# Engineering a nanobody against a Xenorhabdus immunity protein

The target, an immunity protein from Xenorhabdus: MSYIKKMIENESIEDTLMYLSLKKSYQTIDLLYVQYRFEAIAEGILLNTYMKLFQERKLIQNGKKVIKGPNWEEPDFIKINKYNID

The starting binder, a 115-residue nanobody: QVQLQESGGGLVQAGGSLRLSCAASGSSIEEYNMTWYRQAPGKQREWVATMYINGKKIYASSVEGRFTLSRDNAKNTVYLQMNSLKPEDTAVYYCNLIQGPRAYWGQGTQVTVSS

In silico complex, binder last:
């Protein structure tokens, strides 16, 4: 079972986006939320949170990639290695 | 720069049909998830349907079975066929795509369903 499913189900959308946006396109993340946490799509929460992270400079665009912004904060689930991500 | 333009809205009796169009320029719609939202007066914007880049189509439960997505890549346009319309479908309908940090929205098209 993928750690991504557990992450999407259990963590805040903000923290999940700060991690996943560095690794996956928004289109891919959106599809994962449809699959594992549909209410975030139906209520517009995923899109609104994504845009807020850029507004707050927690994420920034570098060419076609999304990278850590100056205000990026490491999610607690990464700090404690909750999902044993290597 | 991406621009989106919705059209096809109007006034229709309950039980009727409309087809909305979302024409894009500045990018190919095949490269993005294309999403329809709607917003009724005094309410929050509501997700309606998304066509994913892999061709998957997902609908809100309130419209599933009545609304159908399609696209015409030659015209760079996504369609929302709306059948069996109800007064509750009355809203401004918007299409949207996300390109990196940017959300592109059309200006919206009004759909009004009278009882």

The site was largely helical. The nanobody's CDR1 and CDR2 loops met target Gln27, Asp30, Leu31 and Val34, while its framework covered target Phe38, Ile41, Ala42 and Leu47. CDR3 lay on a mostly hydrophobic surface that included target Tyr26, Tyr50, Met51 and Phe54. Numbering is sequential along each chain and follows no antibody scheme.

All structures and binding outcomes came from prediction, and none from measurement. Each round compared one swap with the parent, the best design up to that point.

## The binding loops and the target helices

Round 1 tested A103I in CDR3, which was predicted to be neutral and was not kept. Ala103 had rested on target Met51, and the larger isoleucine also reached Tyr50. Elsewhere, binder Pro101 gained target Val66, but binder Trp47 and Ile58 lost target Phe38 and Val34, respectively. These changes may have cancelled out.

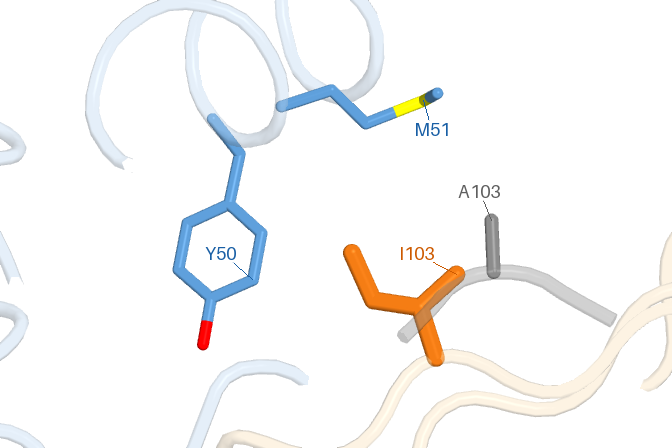
A103I beside target Tyr50 and Met51, with the old side chain in gray, the new one in orange and target residues in blue. The close-ups each come from a single predicted structure, whose polar contacts are dashed; the text follows the consensus of the predictions, so the two can differ.

In round 2, the CDR1 swap Y32N ranked lower and was discarded. Binder Tyr32 had only grazed target Gln27, yet with asparagine the nanobody could not be placed reliably. So faint a contact does not explain the loss, although the ring may have supported the loop's shape.

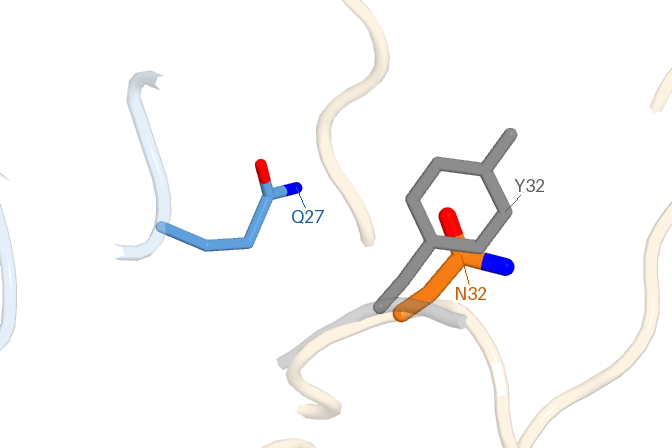
Y32N laid onto the parent's pose, with target Gln27.

Round 3 made Y52D in CDR2, a predicted loss that was set aside. Tyr52 had hydrogen-bonded to target Asp30 and lain against Asp30, Leu31 and Val34, whereas the variant had no well-defined binding mode. Aspartate probably gave up the ring's packing while bringing a negative charge close to another carboxylate.

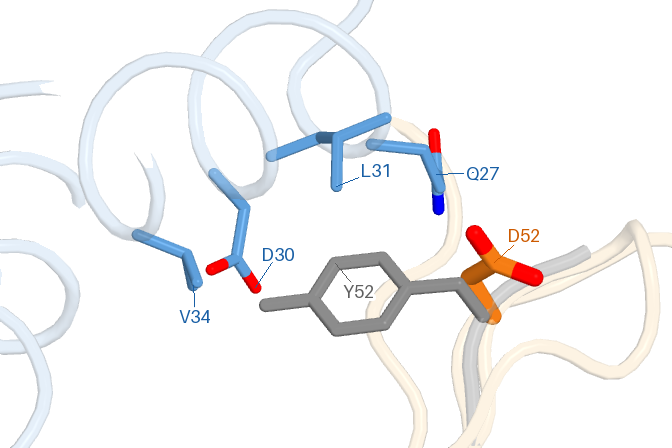
Y52D laid onto the parent's pose, with target Gln27, Asp30, Leu31 and Val34.

The CDR3 swap of round 4, I98T, was disfavored by the calculation and dropped. Ile98 had sat against target Tyr26, Leu47 and Tyr50, its backbone hydrogen-bonded to target Gln27. With threonine the complex became uncertain, plausibly because a hydroxyl group is costly to bury among hydrophobic side chains.

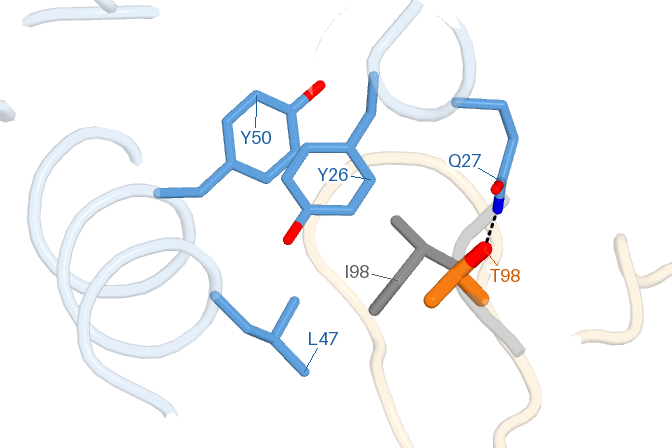
I98T with target Tyr26, Gln27, Leu47 and Tyr50.

Round 5 introduced G100P in CDR3, a large predicted gain that became the parent. Gly100 had made a backbone hydrogen bond to target Tyr50. Proline exchanged it for packing against target Tyr50, Phe54 and Val66, while binder Tyr32 gained packing, and Asn33 a backbone hydrogen bond, with target Gln27. Proline's ring suits aromatic surfaces and restricts the backbone, so it may have both filled space and steadied the loop.

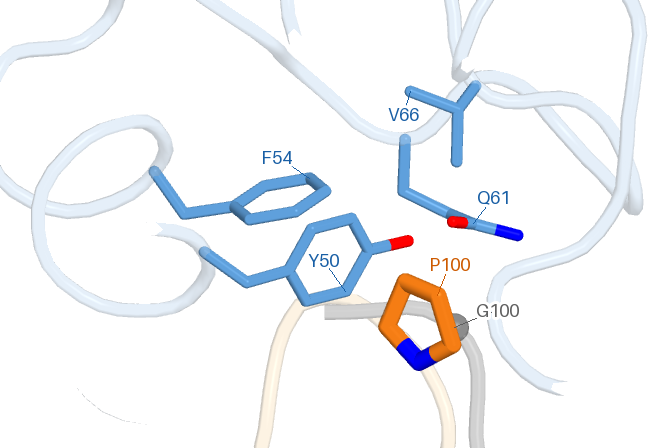
G100P with target Tyr50, Phe54, Gln61 and Val66.

In round 6, S28T in CDR1 left the ranking about level, and the parent stood. Neither serine nor threonine made lasting contact with the target, so the added methyl group presumably had nothing to engage.

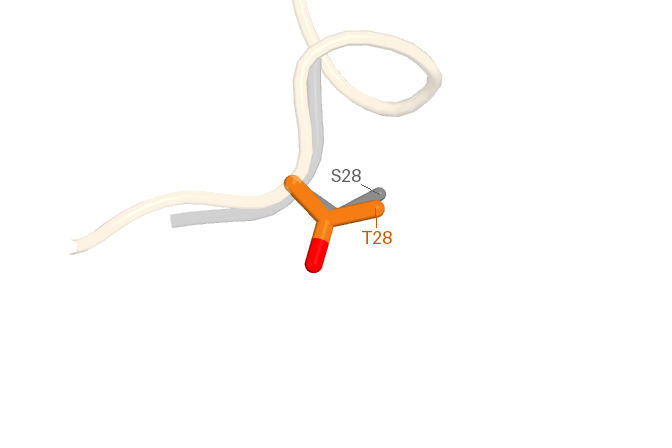
S28T, with no target residue near enough to be drawn.

Round 7 examined P101F in CDR3, which was predicted to be strongly deleterious and was rejected. Pro101 had leaned on target Phe54 and Gln61, but the variant gave no trustworthy model of the complex. Phenylalanine may have been too bulky, or unable to hold the turn that proline imposed.

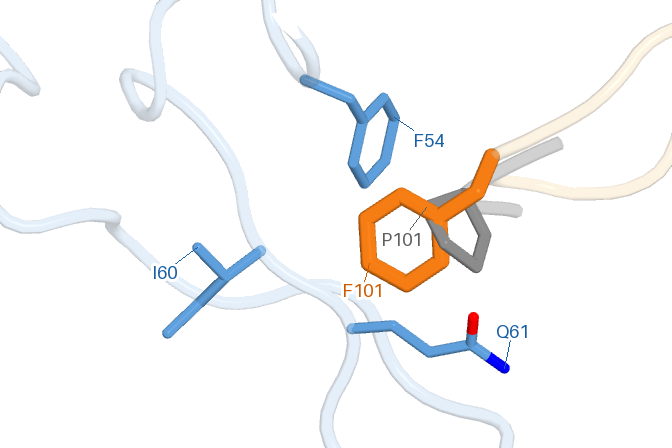
P101F with target Phe54, Ile60 and Gln61.

## Aliphatic contacts in CDR3 and CDR2

With I98V, the CDR3 swap of round 8, the modelled interface improved greatly, and the variant became the parent. Valine kept the packing against target Tyr26 and Tyr50 and the backbone hydrogen bond to Gln27, but no longer reached Leu47. Removing a methylene group may have let the loop settle more comfortably. Threonine has nearly valine's shape, so its earlier loss suggested that this position also needed to be nonpolar.

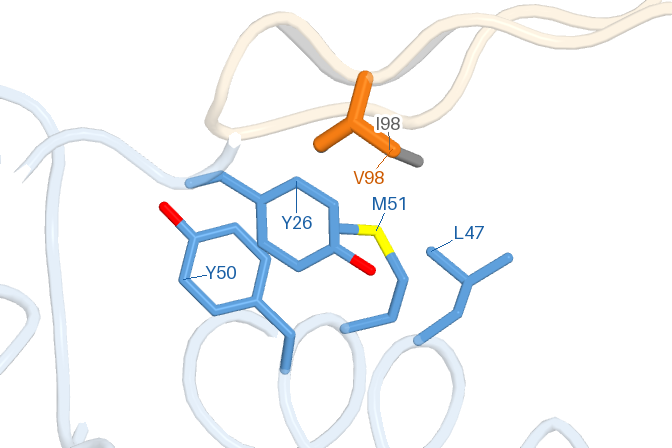
I98V with target Tyr26, Leu47, Tyr50 and Met51.

Round 9 made I58V in CDR2, which ranked higher and was carried forward alongside G100P+I98V. In the parent, Ile58 had touched target Val34 and Phe38, whereas valine met only Val34. Losing a contact does not itself explain a gain, but the shorter side chain may have eased crowding against the helix.

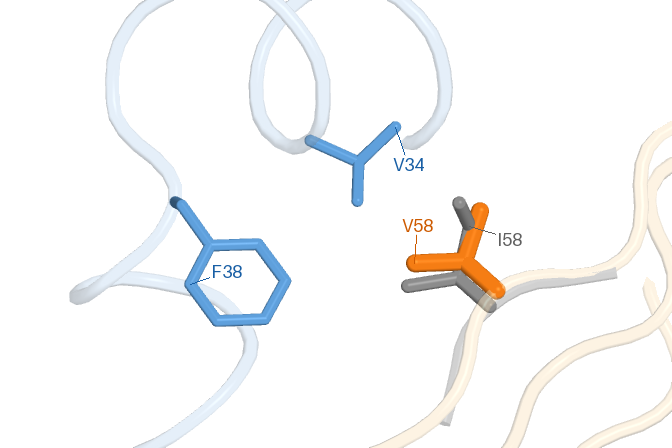
I58V with target Val34 and Phe38.

In round 10, P100G returned glycine to CDR3; it was predicted to be deleterious, so proline stayed. Pro100 had by then nestled against target Tyr50, Phe54, Gln61 and Val66, while glycine merely brushed Tyr50, Met51, Phe54 and Gln61. The ring's packing and stiffness therefore seemed to matter with both valine swaps present as well.

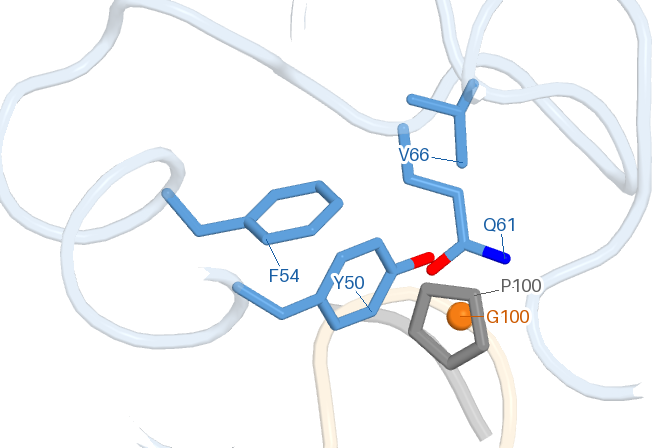
P100G with target Tyr50, Phe54, Gln61 and Val66.

## The rim of the interface

Round 11 tested K56Y in CDR2, which made little predicted difference and was not adopted. Lysine and tyrosine alike only skimmed target Leu31, so the ring apparently found little surface to cover. A hydrogen bond appeared between binder Asn33 and target Asp30 without lifting the ranking.

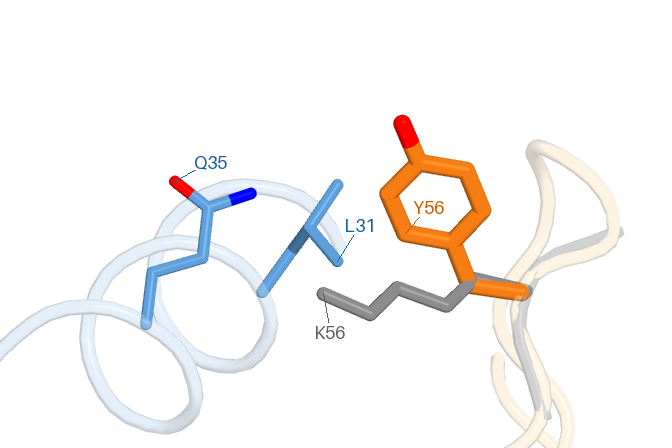
K56Y with target Leu31 and Gln35.

In round 12, R102P in CDR3 brought a large predicted loss and was discarded. Arg102 had made only glancing contact with target Met51, yet the proline variant had no dependable placement. The cause may have lain in the backbone, where proline removes an amide hydrogen and forbids angles that this part of the loop perhaps needed.

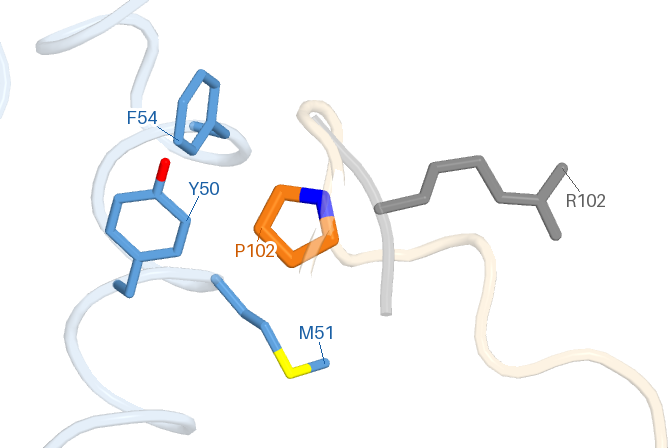
R102P with target Tyr50, Met51 and Phe54.

The CDR1 swap E31D, in round 13, was predicted to be neutral and left the parent unchanged. Both acids lay at the fringe of target Gln27. Shortening a peripheral side chain while preserving its charge probably disturbed little.

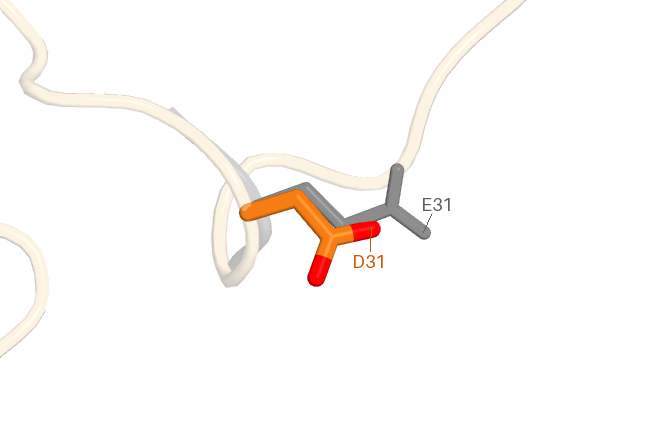
E31D, with no target residue close enough to appear.

## Around target Gln27

Round 14 made Y32G in CDR1, which ranked far lower and was dropped. In this parent Tyr32 packed against target Gln27, and without its side chain the predicted arrangement became unreliable. As with asparagine, losing the ring probably removed both a contact surface and support for the loop, and glycine would have added flexibility.

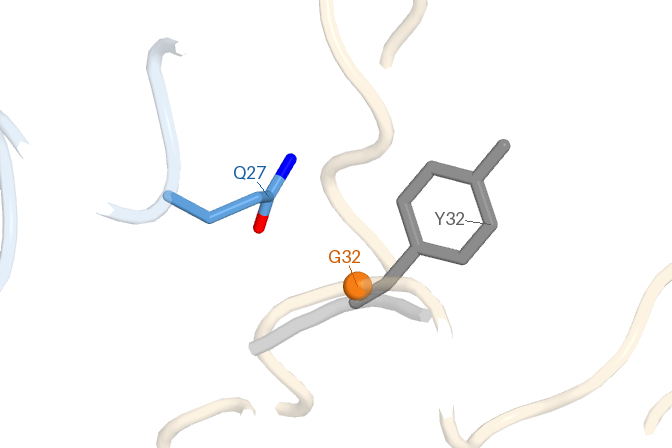
Y32G laid onto the parent's pose, with target Gln27.

With N33M in CDR1, tried in round 15, the modelled interface deteriorated sharply, and the parent was retained. Asn33 had packed against target Gln27, hydrogen-bonding to it through its own backbone and also bonding to that residue's backbone. Methionine touched target Tyr26, Gln27 and Asp30 but made neither bond.

The neighbors shifted too. Binder Trp47 and Ile53 gained backbone hydrogen bonds to target Ala42 and Gln27, respectively, and binder Lys56 settled against target Leu31. However, binder Tyr32 lost target Gln27, and binder Tyr52 and Val58 lost target Val34. The longer side chain seemed to upset a precise polar fit.

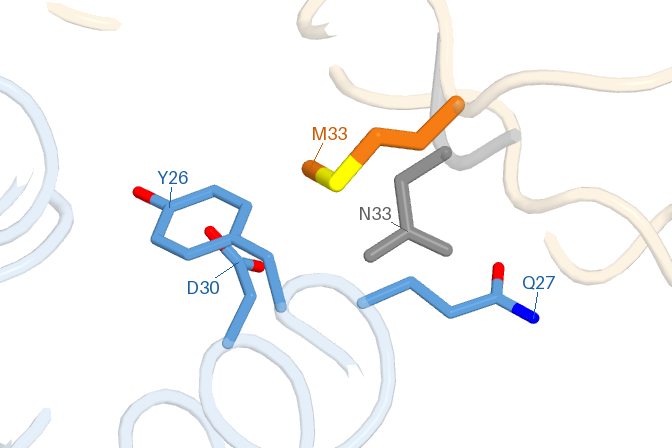
N33M with target Tyr26, Gln27 and Asp30.

Round 16 examined Y32E in CDR1, which the calculation strongly disfavored, so tyrosine remained. Glutamate scarcely reached target Gln27, where the ring had packed. Binder Asn33 also lost its backbone hydrogen bond to that glutamine, and binder Ile53 its packing there. Together with the other replacements, this suggested that Tyr32 organized the contacts around it.

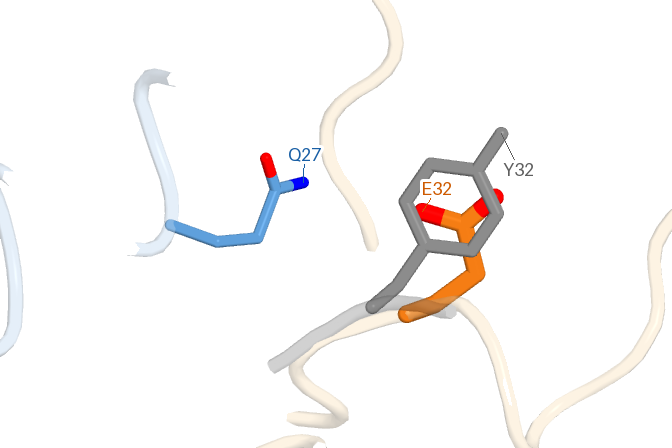
Y32E with target Gln27.

In round 17, I53L in CDR2 ranked alongside the parent and was not taken up. Both isomers rested against target Gln27, which suggested that this contact tolerated either branching pattern.

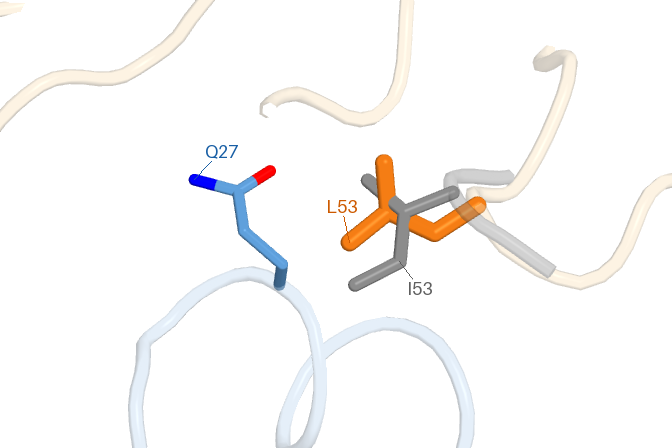
I53L with target Gln27.

## CDR3 and the aromatic patch

Round 18 introduced P101Q in CDR3, a large predicted loss that was set aside. Glutamine preserved the contacts with target Phe54 and Gln61 and added a hydrogen bond to the Gln61 backbone. Binder Asn33 also gained a hydrogen bond to target Asp30, and binder Val98 reached target Leu47. However, binder Pro100 came away from target Tyr50 and Phe54. Pro101 may thus have served to position its neighbor, which would also fit the phenylalanine result.

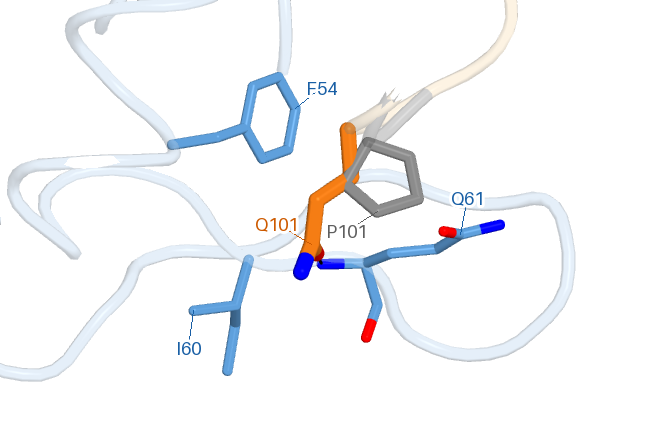
P101Q with target Phe54, Ile60 and Gln61.

In round 19, V98F in CDR3 was predicted to be highly deleterious and was rejected. Val98 had fitted against target Tyr26 and Tyr50 with a backbone hydrogen bond to Gln27, whereas phenylalanine yielded no convincing complex. The ring was probably too large for a space in which valine had already outranked isoleucine.

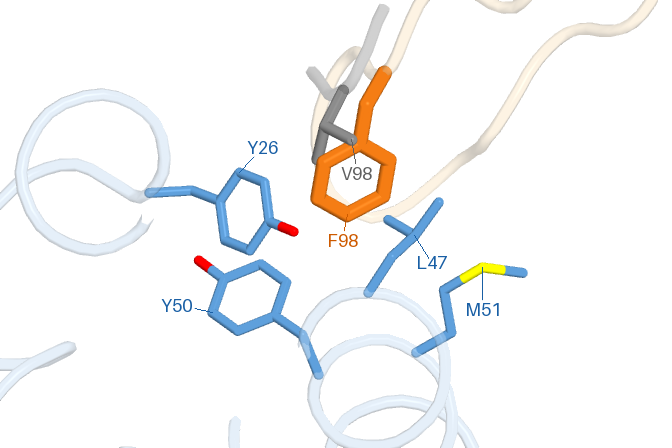
V98F with target Tyr26, Leu47, Tyr50 and Met51.

## The interface as a whole

The best design carried I58V+I98V+G100P. It ranked far higher than the starting nanobody, and its interface was predicted with confidence.

Its sequence: QVQLQESGGGLVQAGGSLRLSCAASGSSIEEYNMTWYRQAPGKQREWVATMYINGKKVYASSVEGRFTLSRDNAKNTVYLQMNSLKPEDTAVYYCNLVQPPRAYWGQGTQVTVSS

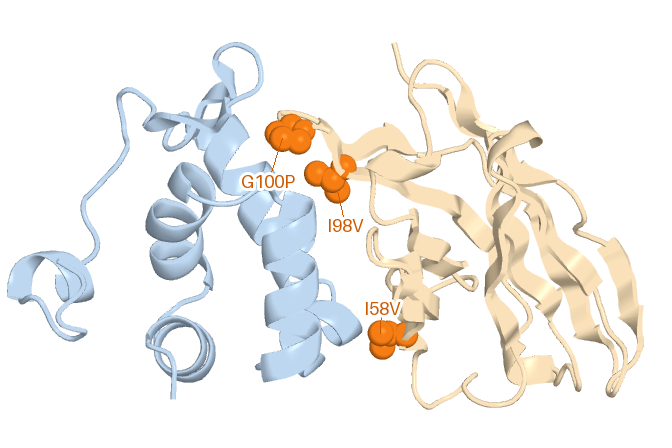
The final complex, with the target in pale blue, the binder in pale orange and the side chains changed by I58V+I98V+G100P as orange spheres.

Against the target's aromatic patch, the predictions favored a compact, nonpolar CDR3. Binder Val98 met target Tyr26 and Tyr50, while binder Pro100 and Pro101 together covered target Tyr50, Phe54, Gln61 and Val66. Around target Gln27, they favored the ring of binder Tyr32 and the short, hydrogen-bonding amide of binder Asn33. Along the same helix, they preferred binder Tyr52 for its bond to target Asp30 and its packing, and a small aliphatic residue, binder Val58, against target Val34. Framework Trp47 and Trp105 supplied further hydrophobic contact but were never varied.

The calculations disfavored a polar or bulky residue at binder position 98, glycine at 100, replacing Pro101, and proline at 102. They also argued against removing the ring at 32, a long nonpolar side chain at 33 and an acid at 52. The swaps tried at binder positions 28, 31, 53, 56 and 103 made little difference. Overall, predicted binding appeared to depend more on close fit and loop shape than on adding contacts.